# A helical minibinder against an archaeal ArsR regulator

The target was an ArsR family transcriptional regulator from a Thermoprotei archaeon, possibly a single domain of the full protein. The site was largely helical, with a stretch of mixed polar and apolar residues near the N terminus and an aromatic patch near the C terminus.

Target sequence: MALPWSRAKHEIEIALRSPANLRVLRVLLQNRGRYVTKYFISKETGIPNPSRIIESLVRLGWVEEQNIGGHRRYRINVENPKVRALQEFFEKVEYL

Starting binder, 92 residues: HKKKSKKEKEELKKAHKEFMVKYHELYEEFIELLLKLLDSGDSDEEERKRILRQLMRIFRQLQRLWDSFVSNNHGFDEEVFDEFIEEFEERQ

Predicted complex (target, then binder):
């Protein structure tokens, strides 16, 4: 039986939901300042279709989407305070 | 090539389930500590250092489990993983 008032998910729990999310964030942070394609992200992470992860990160405001002529590209939003905190953590643990 | 047989899909589900059992407890601890660190405007510097050290140890353990899984199971199937993530999220 489900509880009637489940705790609301924090955005960090959404952004870091799976190990695949961490891999996508790593690639985007390694390429900060640049827009990259879904294909590039897929190749660098080994995740065949990272679309759901990328779309969730865009909805959270952690990733910026650029659409030029139907060609979608993505860039990590380093102005987001949670992204900056994650970047600092990844640097401290040498994940970047 | 993207098609998998029924037998291959069942083996993949079993492998993901076994991985998730090992991974889930560490991952929940990692998230709890990370949230504590990110929300810790009132914590002193020594406590933040202790939390960070615990996070670093757990993160390395999670990366080792992930690396082992990927090298033994020829990749990651996000749809299968999402089924098990939803089950674990329901426990919260």
């Amino acid at each position: 039986m489900a509880l009637p008032w489940s705790r609301a998910k924090h955005e960090i729990e959404i952004a870091l939901r799976s190990p695949a999310n961490l891999r996508v964030l790593r690639v985007l942070l390694q390429n900060r300042g640049r827009y990259v394609t879904k294909y590039f992200i897929s190749k660098e992470t080994g995740i065949p279709n990272p679309s759901r992860i990328i779309e969730s990160l865009v909805r959270l405001g952690w990733v910026e989407e650029q659409n030029i002529g139907g060609h979608r590209r993505y860039r990590i939003n380093v102005e987001n305070p949670k992204v900056r905190a994650l970047q600092e953590f990844f640097e401290k643990v040498e994940y970047l | 090539h993207k098609k998998k047989s029924k037998k291959e899909k069942e083996e993949l589900k079993k492998a993901h389930k076994e991985f998730m059992v090992k991974y889930h407890e560490l991952y929940e601890e990692f998230i709890e500590l990370l949230l504590k660190l990110l929300d810790s405007g009132d914590s002193d510097e020594e406590e933040r250092k202790r939390i960070l050290r615990q996070l670093m140890r757990i993160f390395r353990q999670l990366q080792r489990l992930w690396d082992s899984f990927v090298s033994n199971n020829h990749g990651f199937d996000e749809e299968v993983f999402d089924e098990f993530i939803e089950e674990f999220e329901e426990r919260q």

All structures and binding effects described here are computational predictions, not measurements.

The binder's first helix lay along the target from His10 to Pro19. Its second covered the target's Phe89 to Tyr95 and reached Arg23, while its third faced the target's Arg17 and Arg52. Each variant was compared with the parent sequence, meaning the best design at that point, and changes always refer to binder residues.

## The second helix and the aromatic patch

Phe59Val replaced a binder ring that lay against the target's Phe89, Phe90, Val93 and Tyr95. The variant was predicted to bind more weakly than the parent sequence. It gave no reliable pose, but a short, branched valine probably could not reach across this apolar patch.

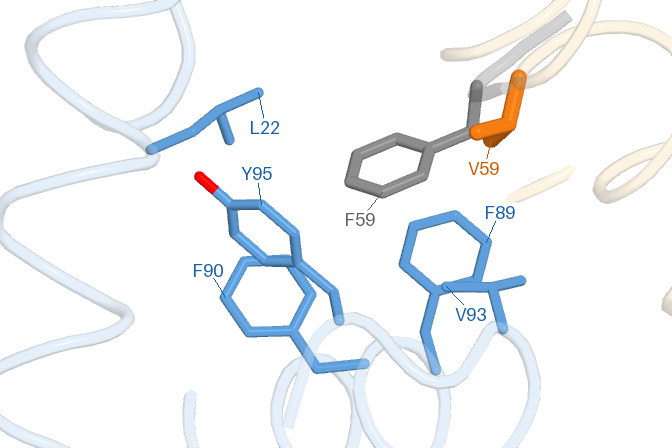
Phe59Val near the target's Leu22, Phe89, Phe90, Val93 and Tyr95, with the old side chain gray, the new one orange and target residues blue. Only one of the repeated predictions is pictured each time, with dashes for its possible hydrogen bonds; only those that persist from model to model count as bonds in the text.

Phe59Met put a longer, flexible side chain in place of the same ring. The model showed poorer binding, again without a trustworthy pose. Hydrophobicity alone seemed insufficient, perhaps because methionine lacks the broad, rigid face that suits aromatic neighbors.

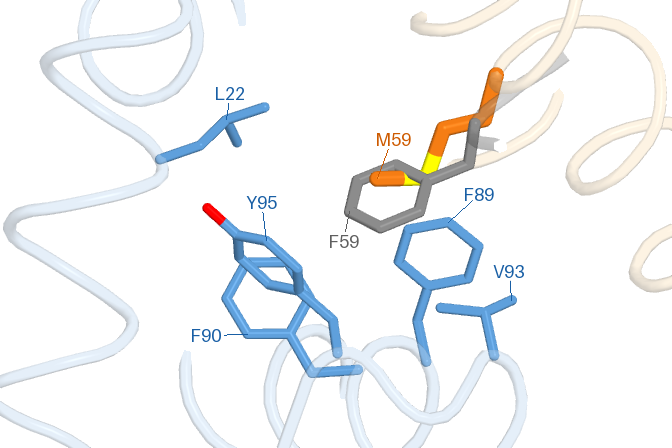
Phe59Met beside the target's Leu22, Phe89, Phe90, Val93 and Tyr95.

His1Met/Leu62Met altered the N terminus and the second helix, at positions with no persistent target contact. The computed effect was a large increase in binding, and this became the parent sequence. Met1 stayed clear of the target, Met62 grazed its Leu22, and the binder's Phe59 now reached Leu22 too. Tighter packing there may have helped, although neither change was tried alone.

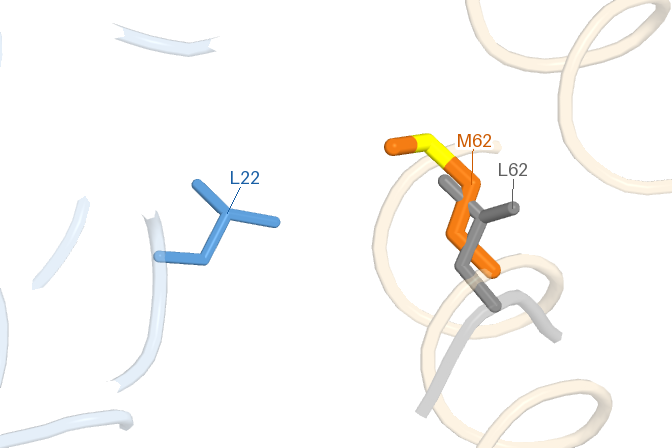
Leu62Met and the target's Leu22.

## Around the target's arginines

Ile85Tyr enlarged a third-helix residue that only brushed the target's Arg17. In silico, it looked like a wash, and the parent sequence was kept. The tyrosine found no lasting contact, so there was apparently little gained or lost.

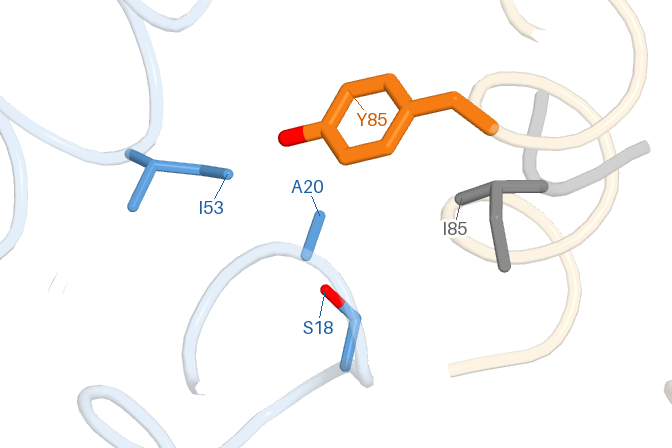
Ile85Tyr near the target's Ser18, Ala20 and Ile53, with the old binder superposed on the new pose.

Gln63Met/Asp67Phe changed two polar residues of the second helix. Gln63 had hydrogen-bonded to the target's Arg23 and rested on its Tyr95, while Asp67 lightly touched Arg23. Binding was expected to be much weaker than the parent's. No dependable pose emerged; leaving the arginine without polar partners was a plausible cause, but the two effects could not be separated.

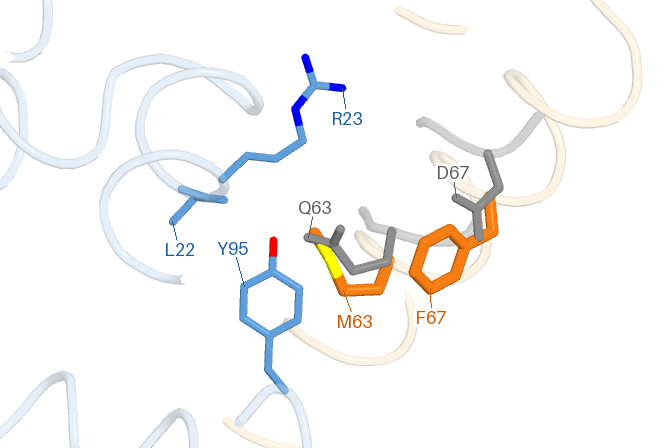
Gln63Met/Asp67Phe with the target's Leu22, Arg23 and Tyr95.

Tyr23Met/Ile85Phe exchanged a first-helix ring lying on the target's Pro19 and the isoleucine at the edge of its Arg17. The variant showed far poorer predicted binding. Met23 still met Pro19, and Phe85 lay against the target's Arg17 and Ser18, so the contacts offered no clear explanation. Aromatic rings stack well on proline, which made the loss of Tyr23 one suspect.

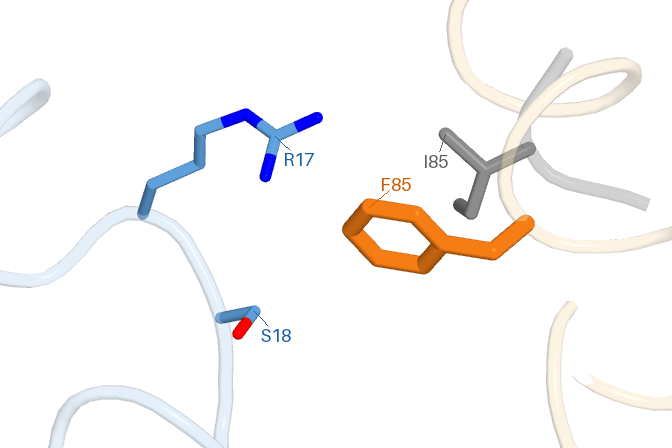
Ile85Phe by the target's Arg17 and Ser18, with the old binder overlaid on the new pose.

## The first helix and its flanks

Ile31Pro changed a residue that sat against the target's Glu13 and Leu16. The calculation gave a large decrease in binding and no reliable pose. Proline cannot donate a backbone hydrogen bond, and it probably distorted the helix presenting this face of the binder.

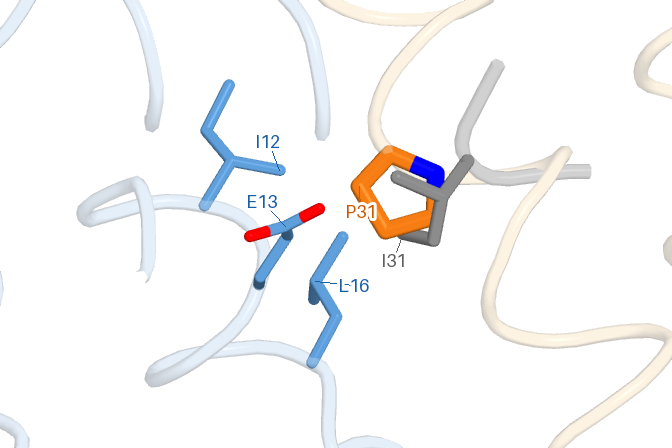
Ile31Pro alongside the target's Ile12, Glu13 and Leu16.

Phe19Trp/Glu89Tyr replaced a ring on the target's Pro19 and a glutamate that formed a salt bridge with its Arg17. Computationally the pair came out about even, and it was not carried forward. Trp19 stayed on the proline, while Tyr89 met the target's Pro4. The binder's Asp82 paired with Arg17 and its Phe76 reached Pro19, which may have offset the lost bridge.

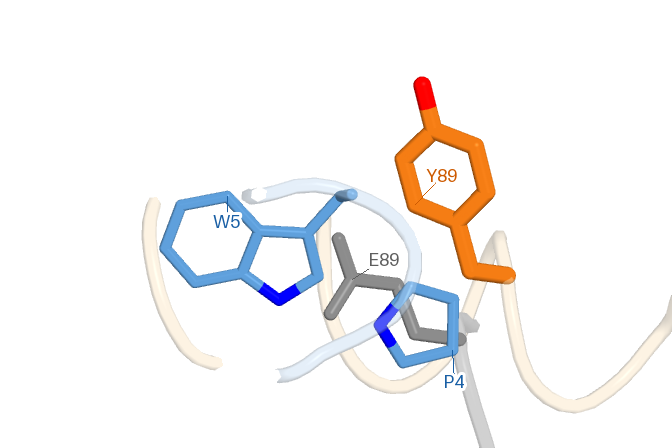
Glu89Tyr near the target's Pro4 and Trp5, with the old binder superposed on the new pose.

## The target's C-terminal patch

Phe59Gly removed the side chain that now spanned the target's Leu22, Phe89, Phe90, Val93 and Tyr95. This variant was predicted to bind far more weakly than the parent sequence. It could not be placed with confidence, as might be expected if glycine both emptied the patch and loosened the helix.

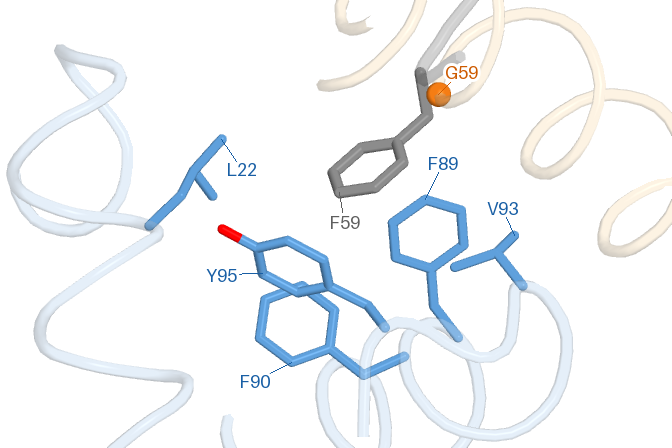
Phe59Gly among the target's Leu22, Phe89, Phe90, Val93 and Tyr95.

Leu52Tyr/Ile85Phe introduced rings where leucine had contacted the target's Phe89 and Lys92 and isoleucine had skimmed its Arg17. The model showed better binding, and the variant became the parent sequence. Tyr52 kept the leucine's partners and Phe85 settled against Arg17, plausibly because flat rings pack well along lysine and arginine. The binder's Tyr23 gained a hydrogen bond to the Arg17 backbone and contact with Ser18, although its Glu89 lost the bridge to Arg17, and its Ile31 traded the target's Leu16 for Ile12. Neither change could be credited alone, but Phe85 now seemed a less likely cause of the Tyr23Met/Ile85Phe loss.

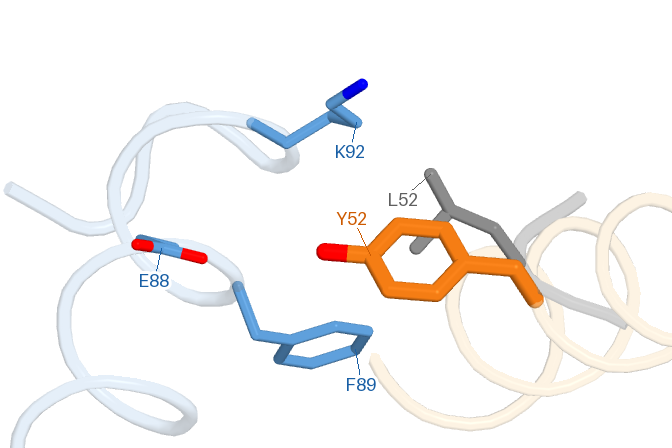
Leu52Tyr with the target's Glu88, Phe89 and Lys92.

Tyr52Asp/Phe59Ile replaced both the ring on the target's Phe89 and Lys92 and the ring spanning the neighboring patch. Computed binding fell sharply. Asp52 formed a salt bridge with Lys92 but left Phe89, and Ile59 retained only the target's Phe89 and Tyr95. The binder's Met56 also came off Phe89. New charge pairs, including the binder's Asp67 with the target's Arg23, apparently could not repay so much lost apolar packing.

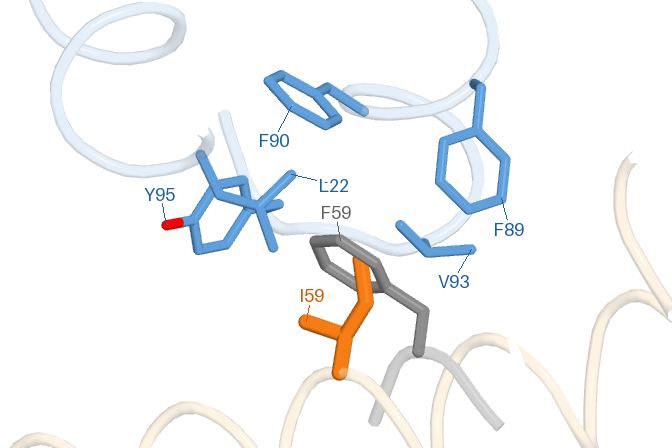
Phe59Ile against the target's Leu22, Phe89, Phe90, Val93 and Tyr95.

## The target's N-terminal stretch and Ile53

Tyr27His/Glu78Ile changed a tyrosine that lay on the target's Arg17 and hydrogen-bonded to its Glu13 backbone, along with a glutamate resting on its Ile53. In silico, this looked like a step down. His27 stayed on Arg17 but bonded to the target's Leu16 and Arg17 backbone instead, and the binder's Tyr23 lost its own bond there. Ile78 met the target's Ala20. The shorter histidine may have been unable to reach Glu13, though either change could have contributed.

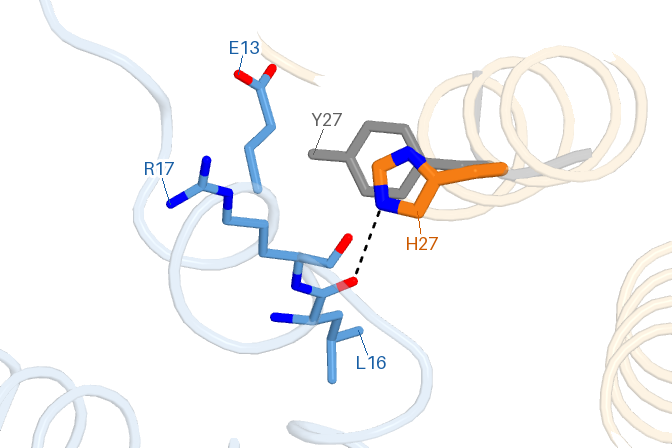
Tyr27His with the target's Glu13, Leu16 and Arg17.

Tyr27Leu/Arg60Ile replaced the same tyrosine and an arginine at the fringe of the target's Lys92 and Val93. Much weaker binding than the parent's was predicted. Leu27 touched only the target's Leu16, Ile60 made no stable contact, and the binder's Tyr23 switched backbone partners. Losing both the ring and the hydroxyl at 27 was a likely cause, though it was not isolated.

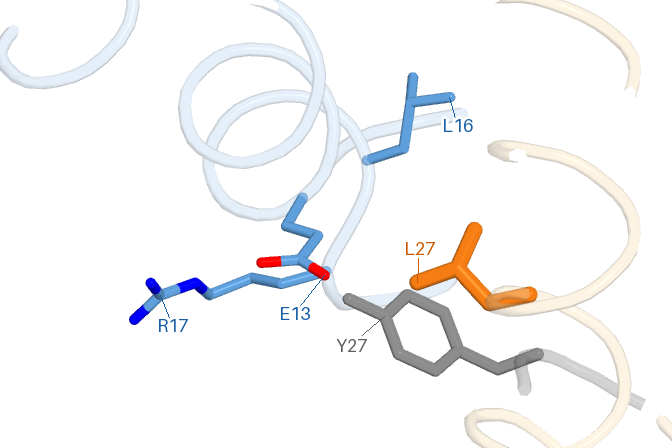
Tyr27Leu with the target's Glu13, Leu16 and Arg17.

Leu35Met altered a first-helix residue nestled against the target's His10 and Ile12. The variant showed poorer modelled binding. Met35 kept His10 but exchanged Ile12 for the target's Glu13, suggesting that the compact, branched leucine fitted this spot better than a flexible chain.

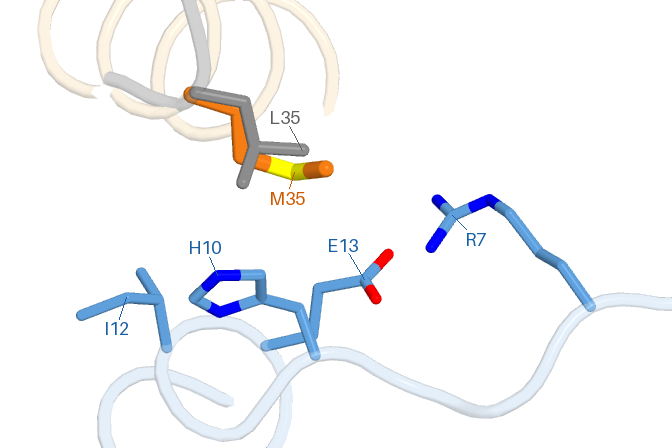
Leu35Met near the target's Arg7, His10, Ile12 and Glu13.

Glu78Ile, on its own, replaced the glutamate lying on the target's Ile53. The calculated effect was an increase in binding, and this became the parent sequence. Ile78 only grazed the target's Asn49 and Ile53, so the contacts did not account for the gain; removing a charge from beside an apolar residue may have helped. The result also pointed to Tyr27His as the liability in the earlier pairing.

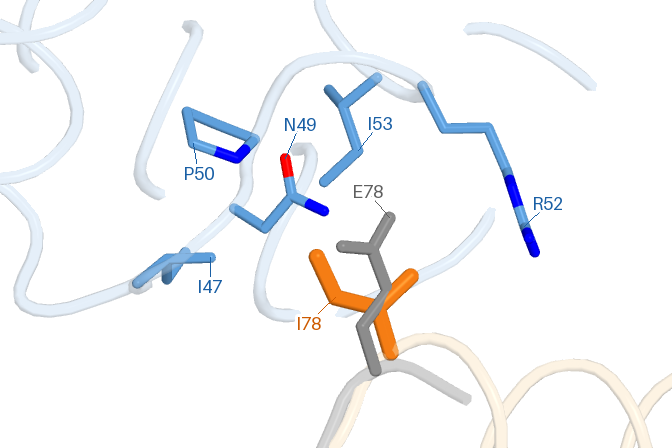
Glu78Ile among the target's Ile47, Asn49, Pro50, Arg52 and Ile53.

## Glu13 to Arg17 on the target

Tyr27His/Asp39Glu changed the tyrosine bridging the target's Glu13 backbone and Arg17, plus an aspartate with no regular target contact. Checked computationally, it looked like a major setback. His27 again bonded to the target's Leu16 and Arg17 backbone, and the binder's Phe76 left the target's Ala20. Since Glu39 made no steady contact either, the histidine was the likelier cause.

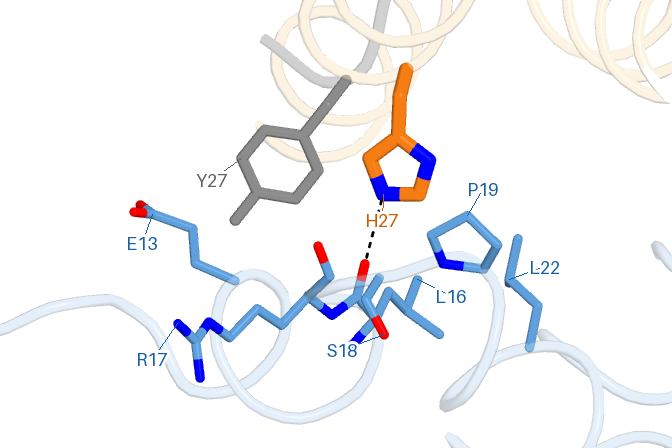
Tyr27His beside the target's Glu13, Leu16, Arg17, Ser18, Pro19 and Leu22.

Tyr27His/Leu35Met combined changes to that tyrosine and to the leucine on the target's His10 and Ile12. Binding was expected to be far weaker than the parent's. His27 made the same substitute bonds, while Met35 this time retained both of the leucine's partners. Any cost of methionine therefore seemed subtler than simply losing Ile12, and probably added to that of the histidine.

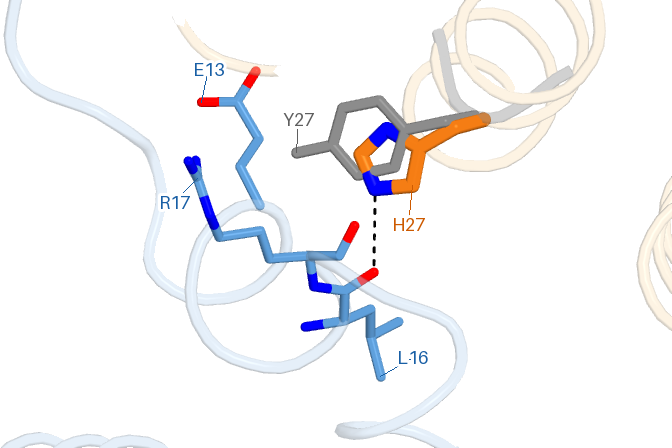
Tyr27His near the target's Glu13, Leu16 and Arg17.

Tyr27His/Ile31Val shortened both the tyrosine and the isoleucine one turn along, which contacted the target's Ile12 and Glu13. The model showed poorer binding. Val31 kept those partners, and His27 lay on the target's Arg17 while bonding to its Leu16 backbone. On the second helix, the binder's Met56 lost the target's Phe89 and its Phe59 lost Leu22, so the smaller residues may have shifted how the whole binder sat.

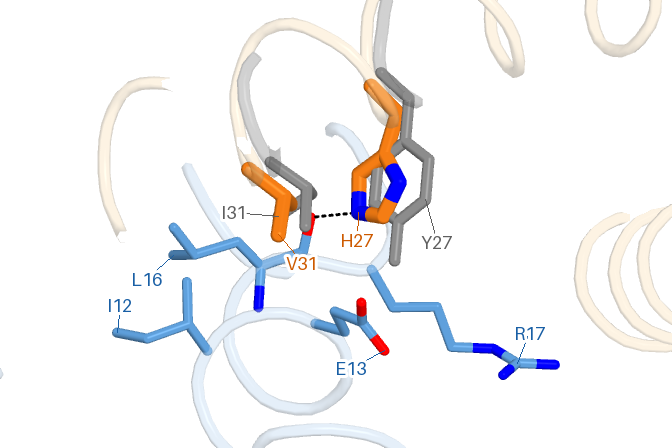
Tyr27His/Ile31Val with the target's Ile12, Glu13, Leu16 and Arg17.

Phe85Tyr added a hydroxyl to the ring lying on the target's Arg17. Computed binding decreased, and the parent sequence stood. Tyr85 remained on the arginine, but the binder's Tyr23 lost its bond to the Arg17 backbone and its contact with Ser18, and its Ile31 left the target's Ile12. As with Ile85Tyr, tyrosine brought no predicted benefit; here its hydroxyl may have disturbed the fit nearby.

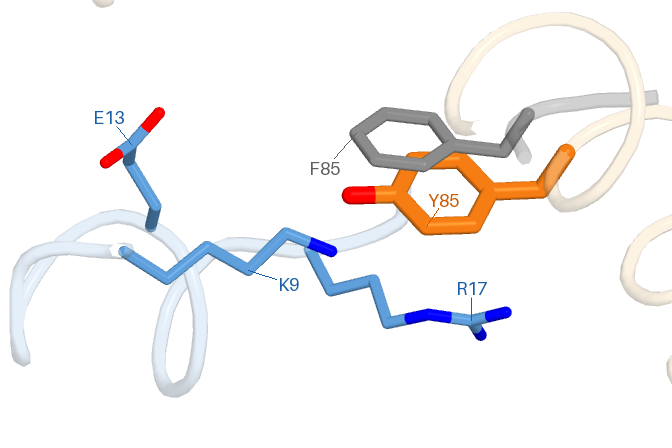
Phe85Tyr with the target's Lys9, Glu13 and Arg17.

## The interface as a whole

The best design carried His1Met/Leu52Tyr/Leu62Met/Glu78Ile/Ile85Phe. It had a confidently modelled interface and was predicted to bind far better than the starting binder.

Final sequence: MKKKSKKEKEELKKAHKEFMVKYHELYEEFIELLLKLLDSGDSDEEERKRIYRQLMRIFRQMQRLWDSFVSNNHGFDIEVFDEFFEEFEERQ

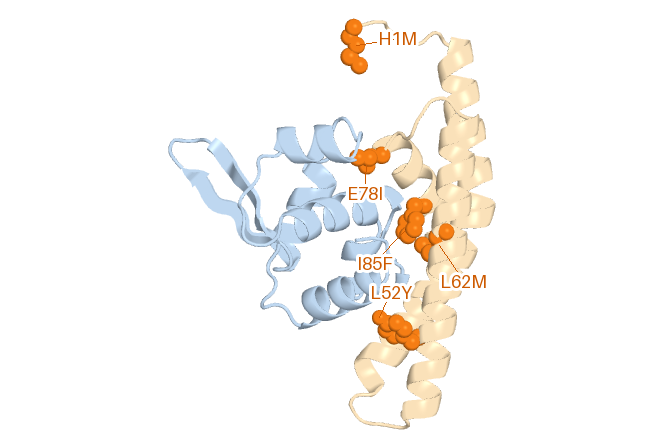
The final complex, with the target pale blue, the binder pale orange and side chains that differ from the start as orange spheres.

The predictions favored broad apolar coverage of the target's Leu22, Phe89, Phe90, Val93 and Tyr95. Phenylalanine at binder position 59 was central, and every smaller or nonaromatic replacement came with a predicted loss. The binder's Phe30, Tyr52, Leu55 and Met56 completed the packing around Phe89. Met62 and Tyr52 each belonged to a favorable pair of changes, so their individual worth remained uncertain.

Around the target's Arg17 and Pro19, the models favored aromatic rings: tyrosines at binder positions 23 and 27, whose hydroxyls could reach the target backbone, and phenylalanine over tyrosine at 85. Every variant lacking Tyr23 or Tyr27 fared worse, though each carried a second change. The binder's Ile31, Leu34, Leu35 and Leu38 supplied aliphatic packing on the target's Ile12, and isoleucine was preferred to glutamate at binder position 78.

Acidic binder residues met the basic rim, with Asp82 pairing with the target's Arg17 and Arg52, Glu86 with Arg17, and Glu89 with Lys9. The predictions argued against proline at 31, methionine at 35, making positions 63 and 67 both apolar, and giving up aromatic packing in exchange for a salt bridge.